The target is an AMP-dependent synthetase/ligase domain-containing protein from Pseudomonadota, possibly a single domain of it.

Target sequence: MTETQAGIYTRPGDALDAAANGAGRPGPGTEVRTVDAEGRRCAAGEEGELQVRGCLLFPGFFDNAEANQAAFTPDRWYRTGDLATMDAAGNVAITGRNKDIINRGGVKFNPRDVEDLLDSHPKILQSAIVPMPDPVLGERACCFVTLRPGAVRLALEEVTEFLLQHNIAKTKLPERLVIVAEMPLTPTRKIIKGRLKLPA

Starting antibody Fv, numbered sequentially along each chain: VH: EVQLVQSGAEVKKPGESLRISCKGSGYTDTDDYISWVRQMPGKGLEWMGRIDLEDSDINYSPSFQGHVTLSADKSISTAYLQWSSLKASDTAIYYCARENQVSPEGLESWGQGTLVTVSS VL: DIQMTQSPSSLSASVGDRVTITCRASQSFDDELNWYQQKPGKAPKLLIYATSYLQSGVPSRFSGRLSGTDFTLTISSLQPEDFATYYCQQDDGYTETFGQGTKVEIK

The two are predicted to dock like this:
């Protein structure tokens, strides 16, 4: 009964879609929420999984119970696979994707905070942190960077020291560093993490 | 202007091996992926996997992992699709398609297709 | 494990009609969805990349957009040469997935 004025911010290229549905707000009959790892509704400004419910949504995958269980909560919220924040006015900002979450030994984090901080490093032009499979921890963080003009090298220890100086938790530190000449980019200039090639 | 030319149609028996090819000309460079796409008779398109022509790094579709082998020879701008033991269910048209690895704009160029018929 | 569902699987329409084809993924993605046209006996042809960018040489009657969770391909005024099967395709950076296709038949 609480009228949540949820704004749906799709990704930074979605202005056309927002206009079709009223400027990033859900249309009539659509509800949105963000939930934490325990399934509880996030507070305003807290990052969580974006979920959608309403009569305009796709009702499910025909004859595919596994896909439906993966796509919907028991109370029939569609799991978008996006991470988002909602403000007190109900505006939604997409902050990442669930598949980009690093799960290192059960400790899950969105690498965006680390990436945003690395963008301020004097040698780093672009950064992208991806999960690297690990037989013990499940995943470890691998950091890809491009260097600013004039920088010739960068060591992993420089990166981790910088992050520690800026209070990044040790569990969020990259464990591999790969310097690349260029990032694979979408036409909208977003880094395509899945095309980054993990080191041997 | 980029062209992909595939090897000719094949008629095979179950259990035989086969390798088909996709040769690029024009602007094939170090940033190219070549994808392979299966189309069974009367059916839709199925992405099988792709290979980086420069370093032979491969991504397989889970449905095709272990069932086919992709390879490439960058010196002649050629990608290959190979079966060690064909099945009747491998009867299909196989397309190769090209996209740029670092600035992708979809599967921009397609080969003409190779019909593979597997029957006793 | 991305699945793409196209709707409808087939349709019949007259020349001049507005036609809309919908594609939905099992999970939300970046707006990196492509559309292809395939005529009988021919290789597929890229029409639209990154949701809404027209490939060079594609007529302006074709358009694409994302609305909510649905990607749509629209032909604003159907022409005789538009009789074909249309596929959506998404690339998550690791693997690519095609929809099952929509056959457009001209009455």
């Amino acid at each position: 009964m609480t009228e949540t004025q949820a704004g749906i911010y799709t990704r930074p290229g979605d202005a056309l879609d927002a206009a079709a549905n009223g400027a990033g707000r859900p249309g009539p009959g659509t509800e949105v929420r963000t939930v934490d790892a325990e399934g509880r509704r996030c507070a305003a400004g807290e990052e969580g999984e974006l979920q959608v419910r309403g009569c305009l949504l796709f009702p499910g995958f025909f004859d595919n119970a596994e896909a439906n269980q993966a796509a919907f909560t028991p109370d029939r919220w569609y799991r978008t696979g996006d991470l988002a924040t909602m403000d007190a006015a109900g505006n939604v900002a997409i902050t990442g994707r669930n598949k980009d979450i690093i799960n290192r030994g059960g400790v899950k984090f969105n690498p965006r905070d680390v990436e945003d901080l690395l963008d301020s490093h004097p040698k780093i032009l672009q950064s992208a942190i991806v999960p690297m499979p690990d037989p013990v921890l499940g995943e470890r963080a691998c950091c890809f960077v491009t260097l600013r003009p004039g920088a010739v090298r960068l060591a992993l220890e420089e990166v981790t020291e910088f992050l520690l100086q800026h209070n990044i938790a040790k569990t969020k530190l990259p464990e591999r560093l790969v310097i690349v000449a260029e990032m694979p980019l979408t036409p909208t200039r977003k880094i395509i993490k899945g095309r980054l090639k993990l080191p041997a | 202007e980029v062209q992909l030319v595939q090897s000719g149609a094949e008629v095979k028996k179950p259990g035989e091996s086969l390798r088909i090819s996709c040769k690029g000309s024009g602007y094939t460079d170090t940033d190219d992926y070549i994808s392979w796409v299966r189309q069974m008779p009367g059916k839709g398109l199925e992405w099988m996997g792709r290979i980086d022509l420069e370093d032979s790094d491969i991504n397989y579709s889970p449905s095709f992992q272990g069932h086919v082998t992709l390879s490439a020879d960058k010196s002649i701008s050629t990608a290959y699709l190979q079966w060690s033991s064909l099945k009747a269910s491998d009867t299909a048209i196989y397309y190769c398609a090209r996209e740029n690895q670092v600035s992708p704009e979809g599967l921009e160029s397609w080969g003409q297709g190779t019909l593979v018929t597997v029957s006793s | 494990d991305i699945q793409m569902t196209q709707s409808p699987s087939s349709l019949s329409a007259s020349v001049g009609d507005r036609v809309t084809i919908t594609c939905r993924a099992s999970q939300s993605f970046d707006d990196e969805l492509n559309w292809y046209q395939q005529k009988p006996g021919k290789a597929p042809k890229l029409l639209i990349y990154a949701t809404s960018y027209l490939q060079s040489g594609v007529p302006s009657r074709f358009s694409g957009r994302l609305s909510g969770t649905d990607f749509t391909l629209t032909i604003s005024s159907l022409q005789p040469e538009d009789f074909a099967t249309y596929y959506c395709q998404q690339d998550d950076g690791y693997t690519e997935t095609f929809g099952q296709g929509t056959k457009v038949e001209i009455k």

All structures and effects here are computed, not measured, and each effect comes from comparing predicted interfaces.

Changing heavy-chain Ser103 to Trp in CDR-H3 is predicted to impair binding. The serine only grazes target Leu185, and with tryptophan the complex cannot be modelled reliably. The large ring may not fit here, but there are no dependable contacts to confirm that. The starting design remains the parent.

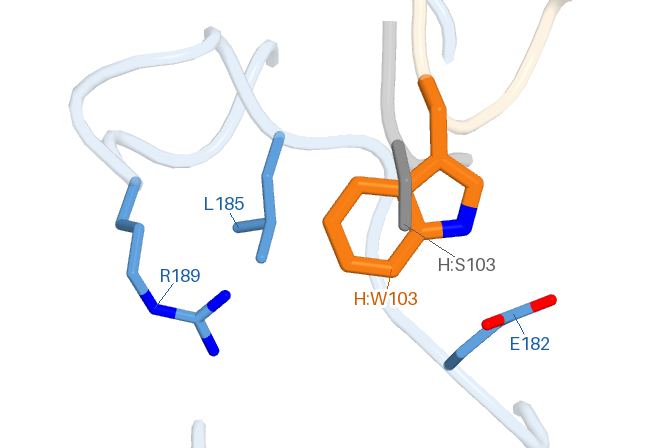
Heavy-chain Ser103 to Trp near Glu182, Leu185 and Arg189, with the old side chain gray, the new one orange and target residues blue. These views use one predicted model apiece and draw its polar contacts as dashes; the description keeps to bonds found in a majority of the models.

With heavy-chain Val102 changed to Met, predicted affinity rises. Both residues pack against target Glu182 and form a backbone-to-backbone hydrogen bond with Leu185, but methionine also reaches Met183 and Pro184. Its longer, flexible side chain probably suits this largely nonpolar stretch of target loop. As the pose shifts, light-chain Thr69 meets target Tyr78, while light-chain Gln3 and Ser26 leave target Asn64 and Phe61. This design becomes the parent.

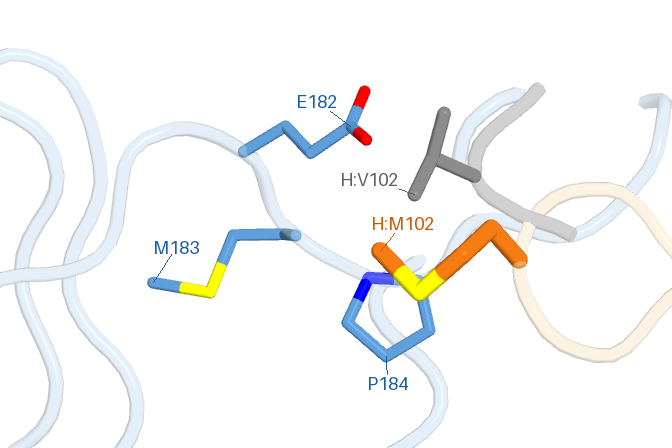
Heavy-chain Val102 to Met, with target Glu182, Met183 and Pro184.

Heavy-chain Asp31 to Ser, in CDR-H1, is computed to be neutral. The aspartate lay near the like-charged target Glu182 in the starting design, but in the parent it has no stable contact, and neither does serine. There seems to be little repulsion left to relieve, and the change is not kept.

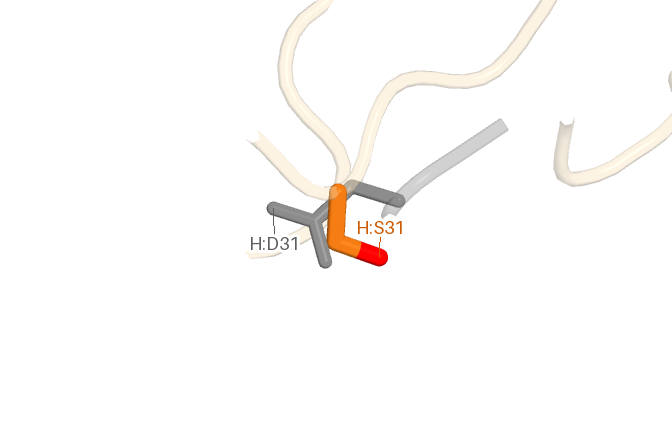
Heavy-chain Asp31 to Ser, with no target residue near enough to show.

Light-chain Asp31 to Gly, in CDR-L1, is expected to hurt. This aspartate forms a salt bridge with target Lys190, hydrogen-bonds to Thr188 and packs against Thr10, whereas glycine merely brushes Thr186. In the shifted pose, light-chain Thr69 and Asp92 also lose their contacts with target Tyr78 and Lys99. The carboxylate probably helps anchor the loop to a basic part of the target, so Asp31 stays.

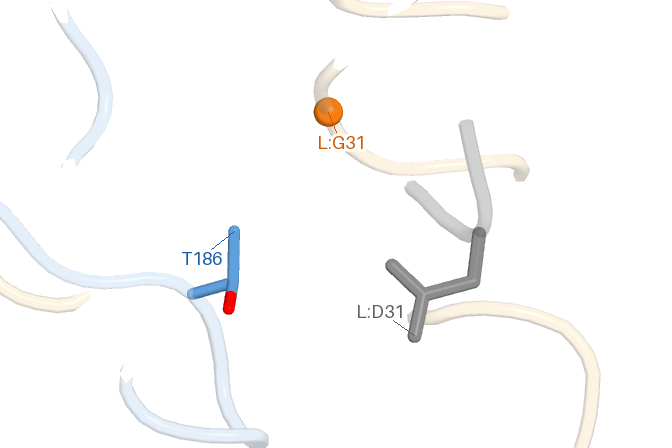
Light-chain Asp31 to Gly near target Thr186, with the old binder overlaid on the new pose.

Changing heavy-chain Asn100 to Glu leaves predicted affinity about level. Either residue hydrogen-bonds to target Arg195 through its backbone, which may explain why the side chain matters little, and the added charge finds no salt bridge. Light-chain Gln3 and Ser26 recover their contacts with target Asn64 and Phe61, to no net benefit. The parent is unchanged.

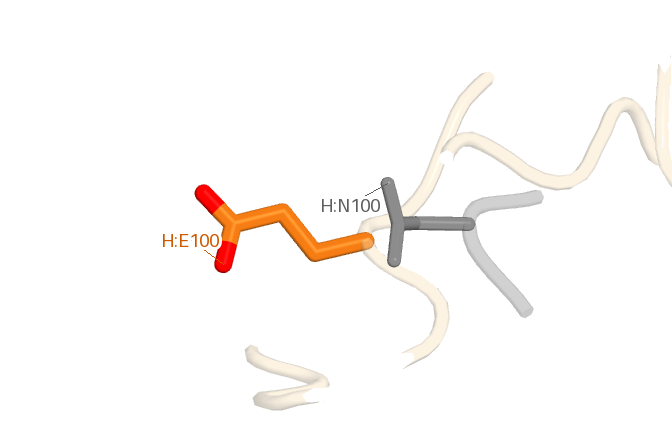
Heavy-chain Asn100 to Glu, with no target residue within drawing range.

A design combining heavy-chain Asp32 to Phe, Asn100 to Glu and Glu105 to Leu is predicted to bind about as well as the parent. Position 32 makes no lasting contact with either side chain, and position 100 keeps its backbone bond to target Arg195. Leu105 just reaches target Pro187, where glutamate had no regular partner. The new hydrophobic groups apparently find little to bury against, and the design is set aside.

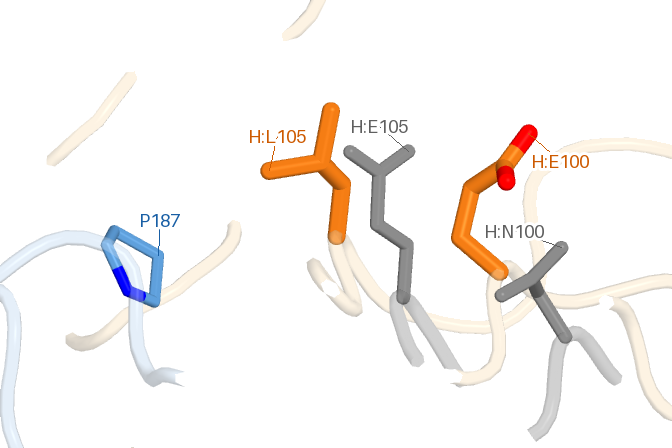
Heavy-chain Asn100 to Glu and Glu105 to Leu, with target Pro187.

Heavy-chain Pro104 to Thr, together with light-chain Phe29 to Ile and Glu96 to Ile, is computed to be unfavorable. Proline packs against target Ile192 and Arg195, while threonine retains only Ile192. Light-chain position 96 loses a faint contact with Arg195, and position 29 has no consistent contact before or after.

Elsewhere, heavy-chain Arg50 packs against target Arg195, and the backbones of heavy-chain Ser103 and light-chain Ser28 bond to target Arg195 and Arg97, respectively. These gains are evidently not enough. The loss cannot be assigned to one change, and none is kept.

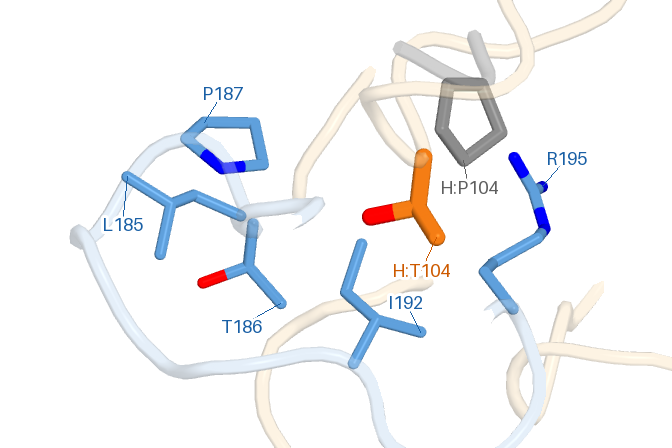
Heavy-chain Pro104 to Thr among target Leu185, Thr186, Pro187, Ile192 and Arg195.

Predicted affinity falls with heavy-chain Tyr33 to Trp and Asp57 to Ser plus light-chain Ser28 to Lys. The aromatic residue at 33 moves from target Arg195 to Lys197, and Ser57 loses most of the aspartate's packing on Lys197. Lys28 gains a salt bridge to target Asp82 and packs against Tyr9, Thr80 and Asp82, but gives up serine's backbone-to-backbone bond with Thr80. A new salt bridge thus need not improve a design when other contacts are disturbed. The parent stays.

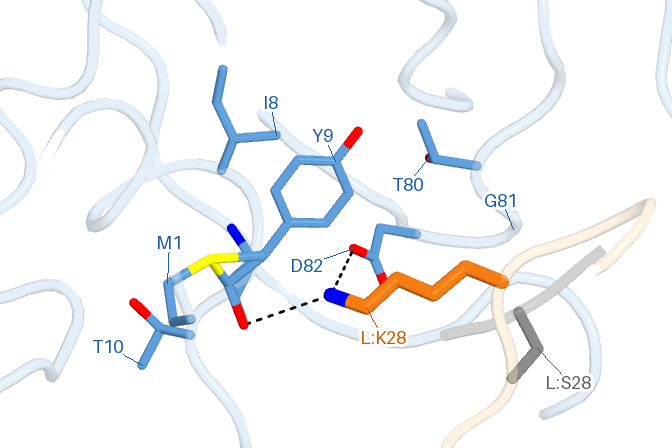
Light-chain Ser28 to Lys, with nearby target residues including Tyr9, Thr80 and Asp82.

Heavy-chain Asp32 to Phe and Pro104 to Ala, combined with light-chain Asp30 to Gln, are predicted to improve binding. Light-chain Asp30 formed salt bridges with target Arg97, Lys99 and Lys190. Glutamine instead hydrogen-bonds to Asp82 and the backbone of Gly96, packs against Asp82 and Arg97, and bonds to Lys190 through its own backbone. A neutral amide, able to both donate and accept hydrogen bonds, may suit this surface of mixed charge. In the shifted pose, light-chain Ser28 bonds to target Asp82 and Phe29 packs against Thr80, although light-chain Asp92 loses its backbone bond to Lys99.

Heavy-chain Phe32 still has no stable contact, and Ala104 touches the target only lightly where proline packed against Ile192 and Arg195. Heavy-chain Ser103 gains a backbone bond to Arg195, as it did beside Thr104, so removing proline may let CDR-H3 adjust. No change can be credited alone, and all three pass into the new parent.

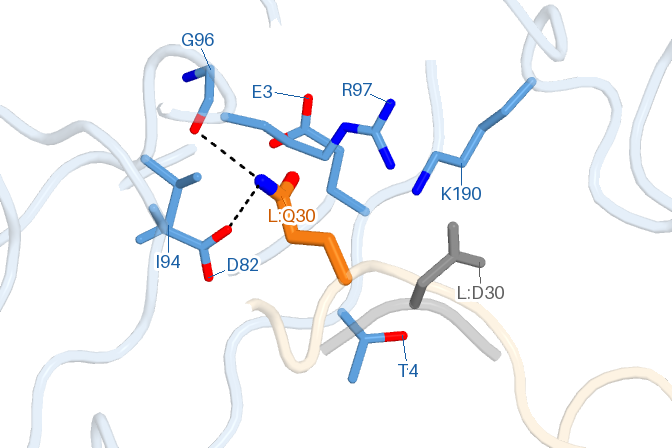
Light-chain Asp30 to Gln, with target residues including Asp82, Ile94, Gly96, Arg97 and Lys190.

Heavy-chain Gln101 to Tyr, with light-chain Asp91 to Ile and Gly93 to Val, is expected to hurt severely. In the parent, all three positions meet target Arg195: Gln101 through a backbone hydrogen bond, Asp91 through a salt bridge and Gly93 only marginally. The new design yields no trustworthy pose. Removing a countercharge and adding bulk around the arginine are plausible causes that cannot be separated here, and the design is dropped.

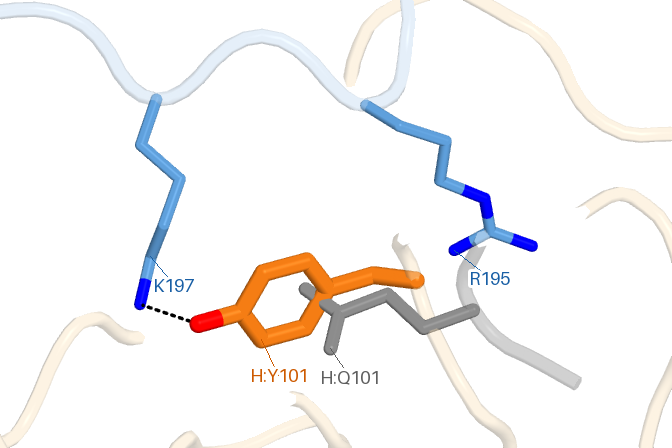
Heavy-chain Gln101 to Tyr, with target Arg195 and Lys197.

Returning heavy-chain Met102 to Val, along with light-chain Gln27 to Asn and Tyr94 to Asn, makes predicted affinity fall sharply. Valine gives up the packing on target Met183 and Pro184, Asn94 hardly reaches target Gly194, where tyrosine packed, and position 27 stays peripheral. Heavy-chain Ser103 loses its bond to Arg195, though Ala104 gains a backbone bond to Leu185. Light-chain Asp92 trades its salt bridge with Lys99 for a backbone bond.

The earlier single change at 102 suggests that losing methionine accounts for part of the drop. The parent is retained.

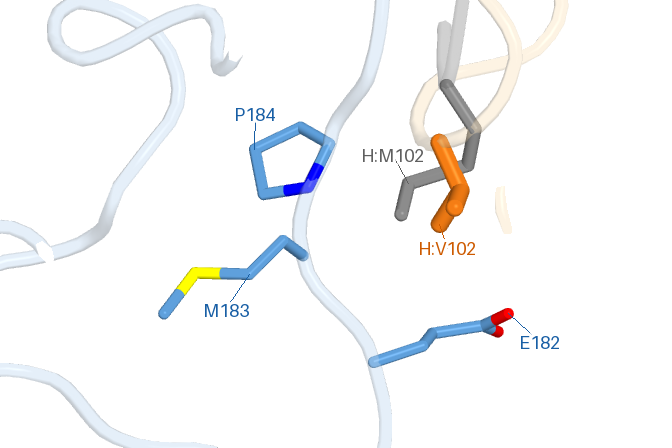
Heavy-chain Met102 to Val, with target Glu182, Met183 and Pro184.

A design with light-chain Gly93 to Ala alone is predicted to bind worse. Glycine lies lightly against target Ile192, Gly194 and Arg195. Alanine packs against Gly194, but the pose moves and light-chain Phe29 comes away from target Thr80. Even a methyl group may be too much beside this helix, or CDR-L3 may need glycine's backbone freedom. Gly93 stays.

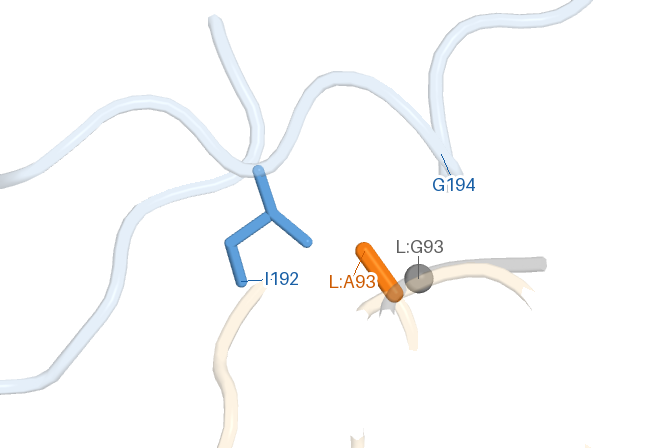
Light-chain Gly93 to Ala, with target Ile192 and Gly194.

Light-chain Glu32 to Ser is computed to be strongly unfavorable. Glutamate hydrogen-bonds to target Thr188, while serine makes no lasting contact and probably leaves this part of the interface unfilled. The shifted pose also separates heavy-chain Ser103 from its bond to target Arg195, light-chain Arg24 from Phe61 and light-chain Ala25 from its backbone bond to Tyr78. The change is discarded.

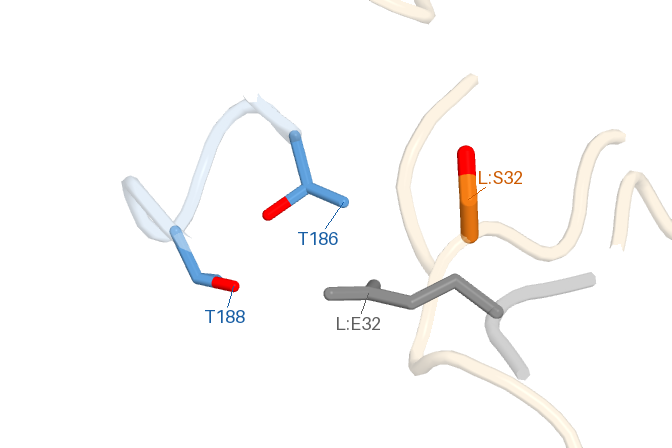
Light-chain Glu32 to Ser, with target Thr186 and Thr188.

Heavy-chain Arg50 to Ser, with light-chain Asp31 to Glu and Tyr53 to Phe, is predicted to impair binding greatly. In the parent, Arg50 sits near the like-charged target Arg195, Asp31 forms salt bridges with target Arg97 and Lys99, and Tyr53 packs against target Pro187. Removing a repulsion and making two conservative substitutions looks mild, yet no reliable complex is predicted. The contacts do not reveal which change is responsible, and the parent stands.

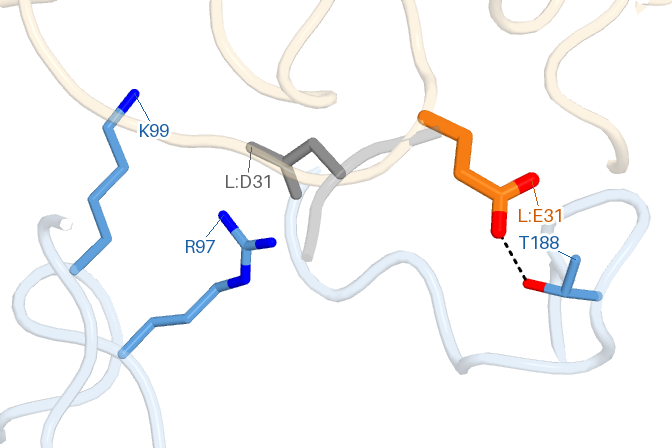
Light-chain Asp31 to Glu, with target Arg97, Lys99 and Thr188.

Changing light-chain Glu32 to Val is expected to help. Valine gives up the hydrogen bond to target Thr188 and packs against Thr186. Since serine also lost that bond and fared much worse, the position probably needs enough side chain to meet the target loop, and nonpolar packing can do the job.

As the pose adjusts, light-chain Phe29 gains a backbone bond to target Asp82, Gln30 packs against Ile94 and Thr69 against Val52, while light-chain Arg24 leaves Phe61. This design becomes the parent.

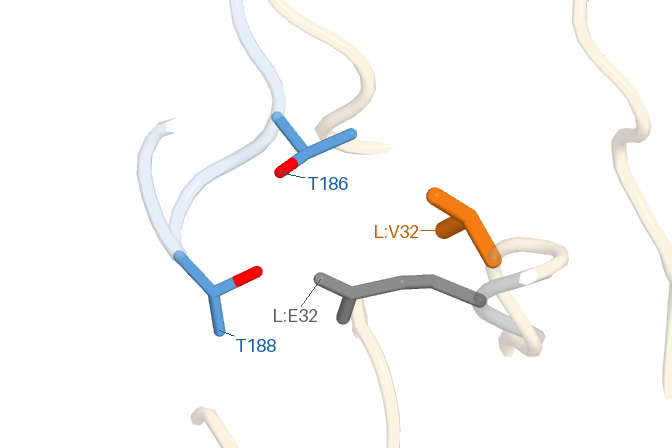
Light-chain Glu32 to Val, with target Thr186 and Thr188.

Predicted affinity falls when light-chain Thr51, in CDR-L2, is changed to Ser. Neither residue holds a contact with the target, so the effect is probably indirect, perhaps through support of the neighboring CDR-L1. In the altered pose, light-chain Ser26 and Gln27 gain backbone bonds to target Tyr78, and Tyr94 packs against Lys99. However, light-chain Asp31 loses its salt bridge to Lys99, and Ser28 and Asp92 lose their packing on Arg97 and Lys99, respectively. Thr51 stays.

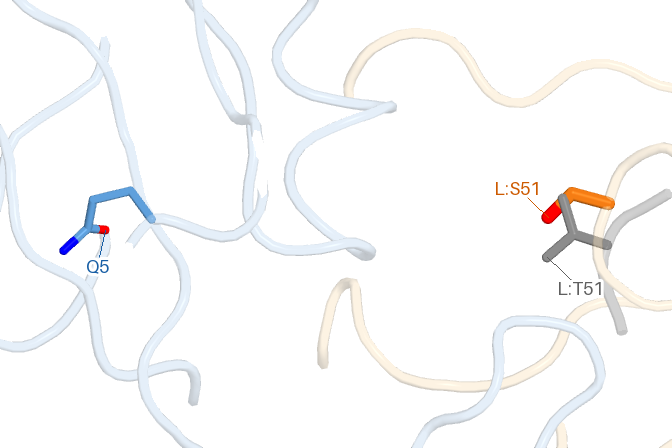
Light-chain Thr51 to Ser, with target Gln5.

With light-chain Phe29 to Ser, Asp91 to Gln and Asp92 to Trp, the design is predicted to bind far worse. In the parent, Phe29 packs against target Thr80 and Asp82, Asp91 pairs with target Arg195, and Asp92 pairs with Lys99 while bonding to Arg97 through its backbone. No dependable pose emerges. Stripping acidic residues from this basic surface is a likely contributor, though the loss of phenylalanine or the bulk of tryptophan could also matter. The design is not kept.

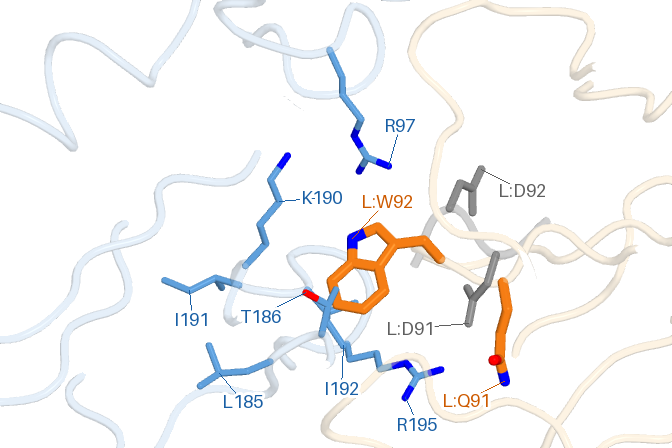
Light-chain Asp92 to Trp and Asp91 to Gln, overlaid on the parent's pose near target residues including Arg97, Lys190, Ile192 and Arg195.

The best design overall carries heavy-chain Asp32 to Phe, Val102 to Met and Pro104 to Ala, with light-chain Asp30 to Gln and Glu32 to Val. It is predicted to bind far better than the starting design, and its interface is modelled with confidence.

Final sequence: VH: EVQLVQSGAEVKKPGESLRISCKGSGYTDTDFYISWVRQMPGKGLEWMGRIDLEDSDINYSPSFQGHVTLSADKSISTAYLQWSSLKASDTAIYYCARENQMSAEGLESWGQGTLVTVSS VL: DIQMTQSPSSLSASVGDRVTITCRASQSFQDVLNWYQQKPGKAPKLLIYATSYLQSGVPSRFSGRLSGTDFTLTISSLQPEDFATYYCQQDDGYTETFGQGTKVEIK

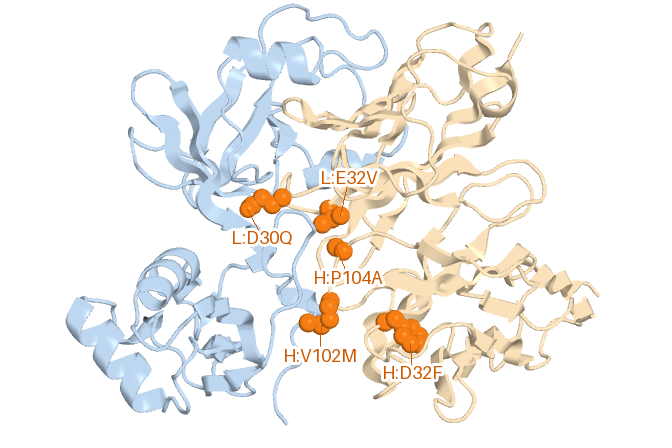
The final complex, with the target pale blue, the binder pale orange and the side chains that differ from the start as orange spheres.

The predictions favor acidic partners for the target's basic residues. Target Arg195 is central, pairing with heavy-chain Glu99 and light-chain Asp91, packing against heavy-chain Tyr33 and bonding to the CDR-H3 backbone. Heavy-chain Asp52 and Asp55 pair with target Lys197, although they were never varied, and light-chain Asp31 and Asp92 meet target Arg97 and Lys99. Near target Asp82, the favored design has a neutral hydrogen-bonding glutamine at light-chain 30, a choice tested only alongside other changes.

Along the target loop from Glu182 to Pro187, the predictions favor nonpolar packing: a long, flexible methionine at heavy-chain 102 and a compact valine at light-chain 32. Light-chain Tyr49, Ala50 and Tyr53 cover target Pro187, and light-chain Tyr94 rests on Gly194.

Single changes argue against tryptophan at heavy-chain 103, even a small side chain at light-chain 93, glycine at light-chain 31, and serine at light-chain 32 or 51. Combined changes also caution against removing the CDR-L3 aspartates. Little is predicted to come from changing heavy-chain 31 or 100, where the side chains tried find no steady partner on the target.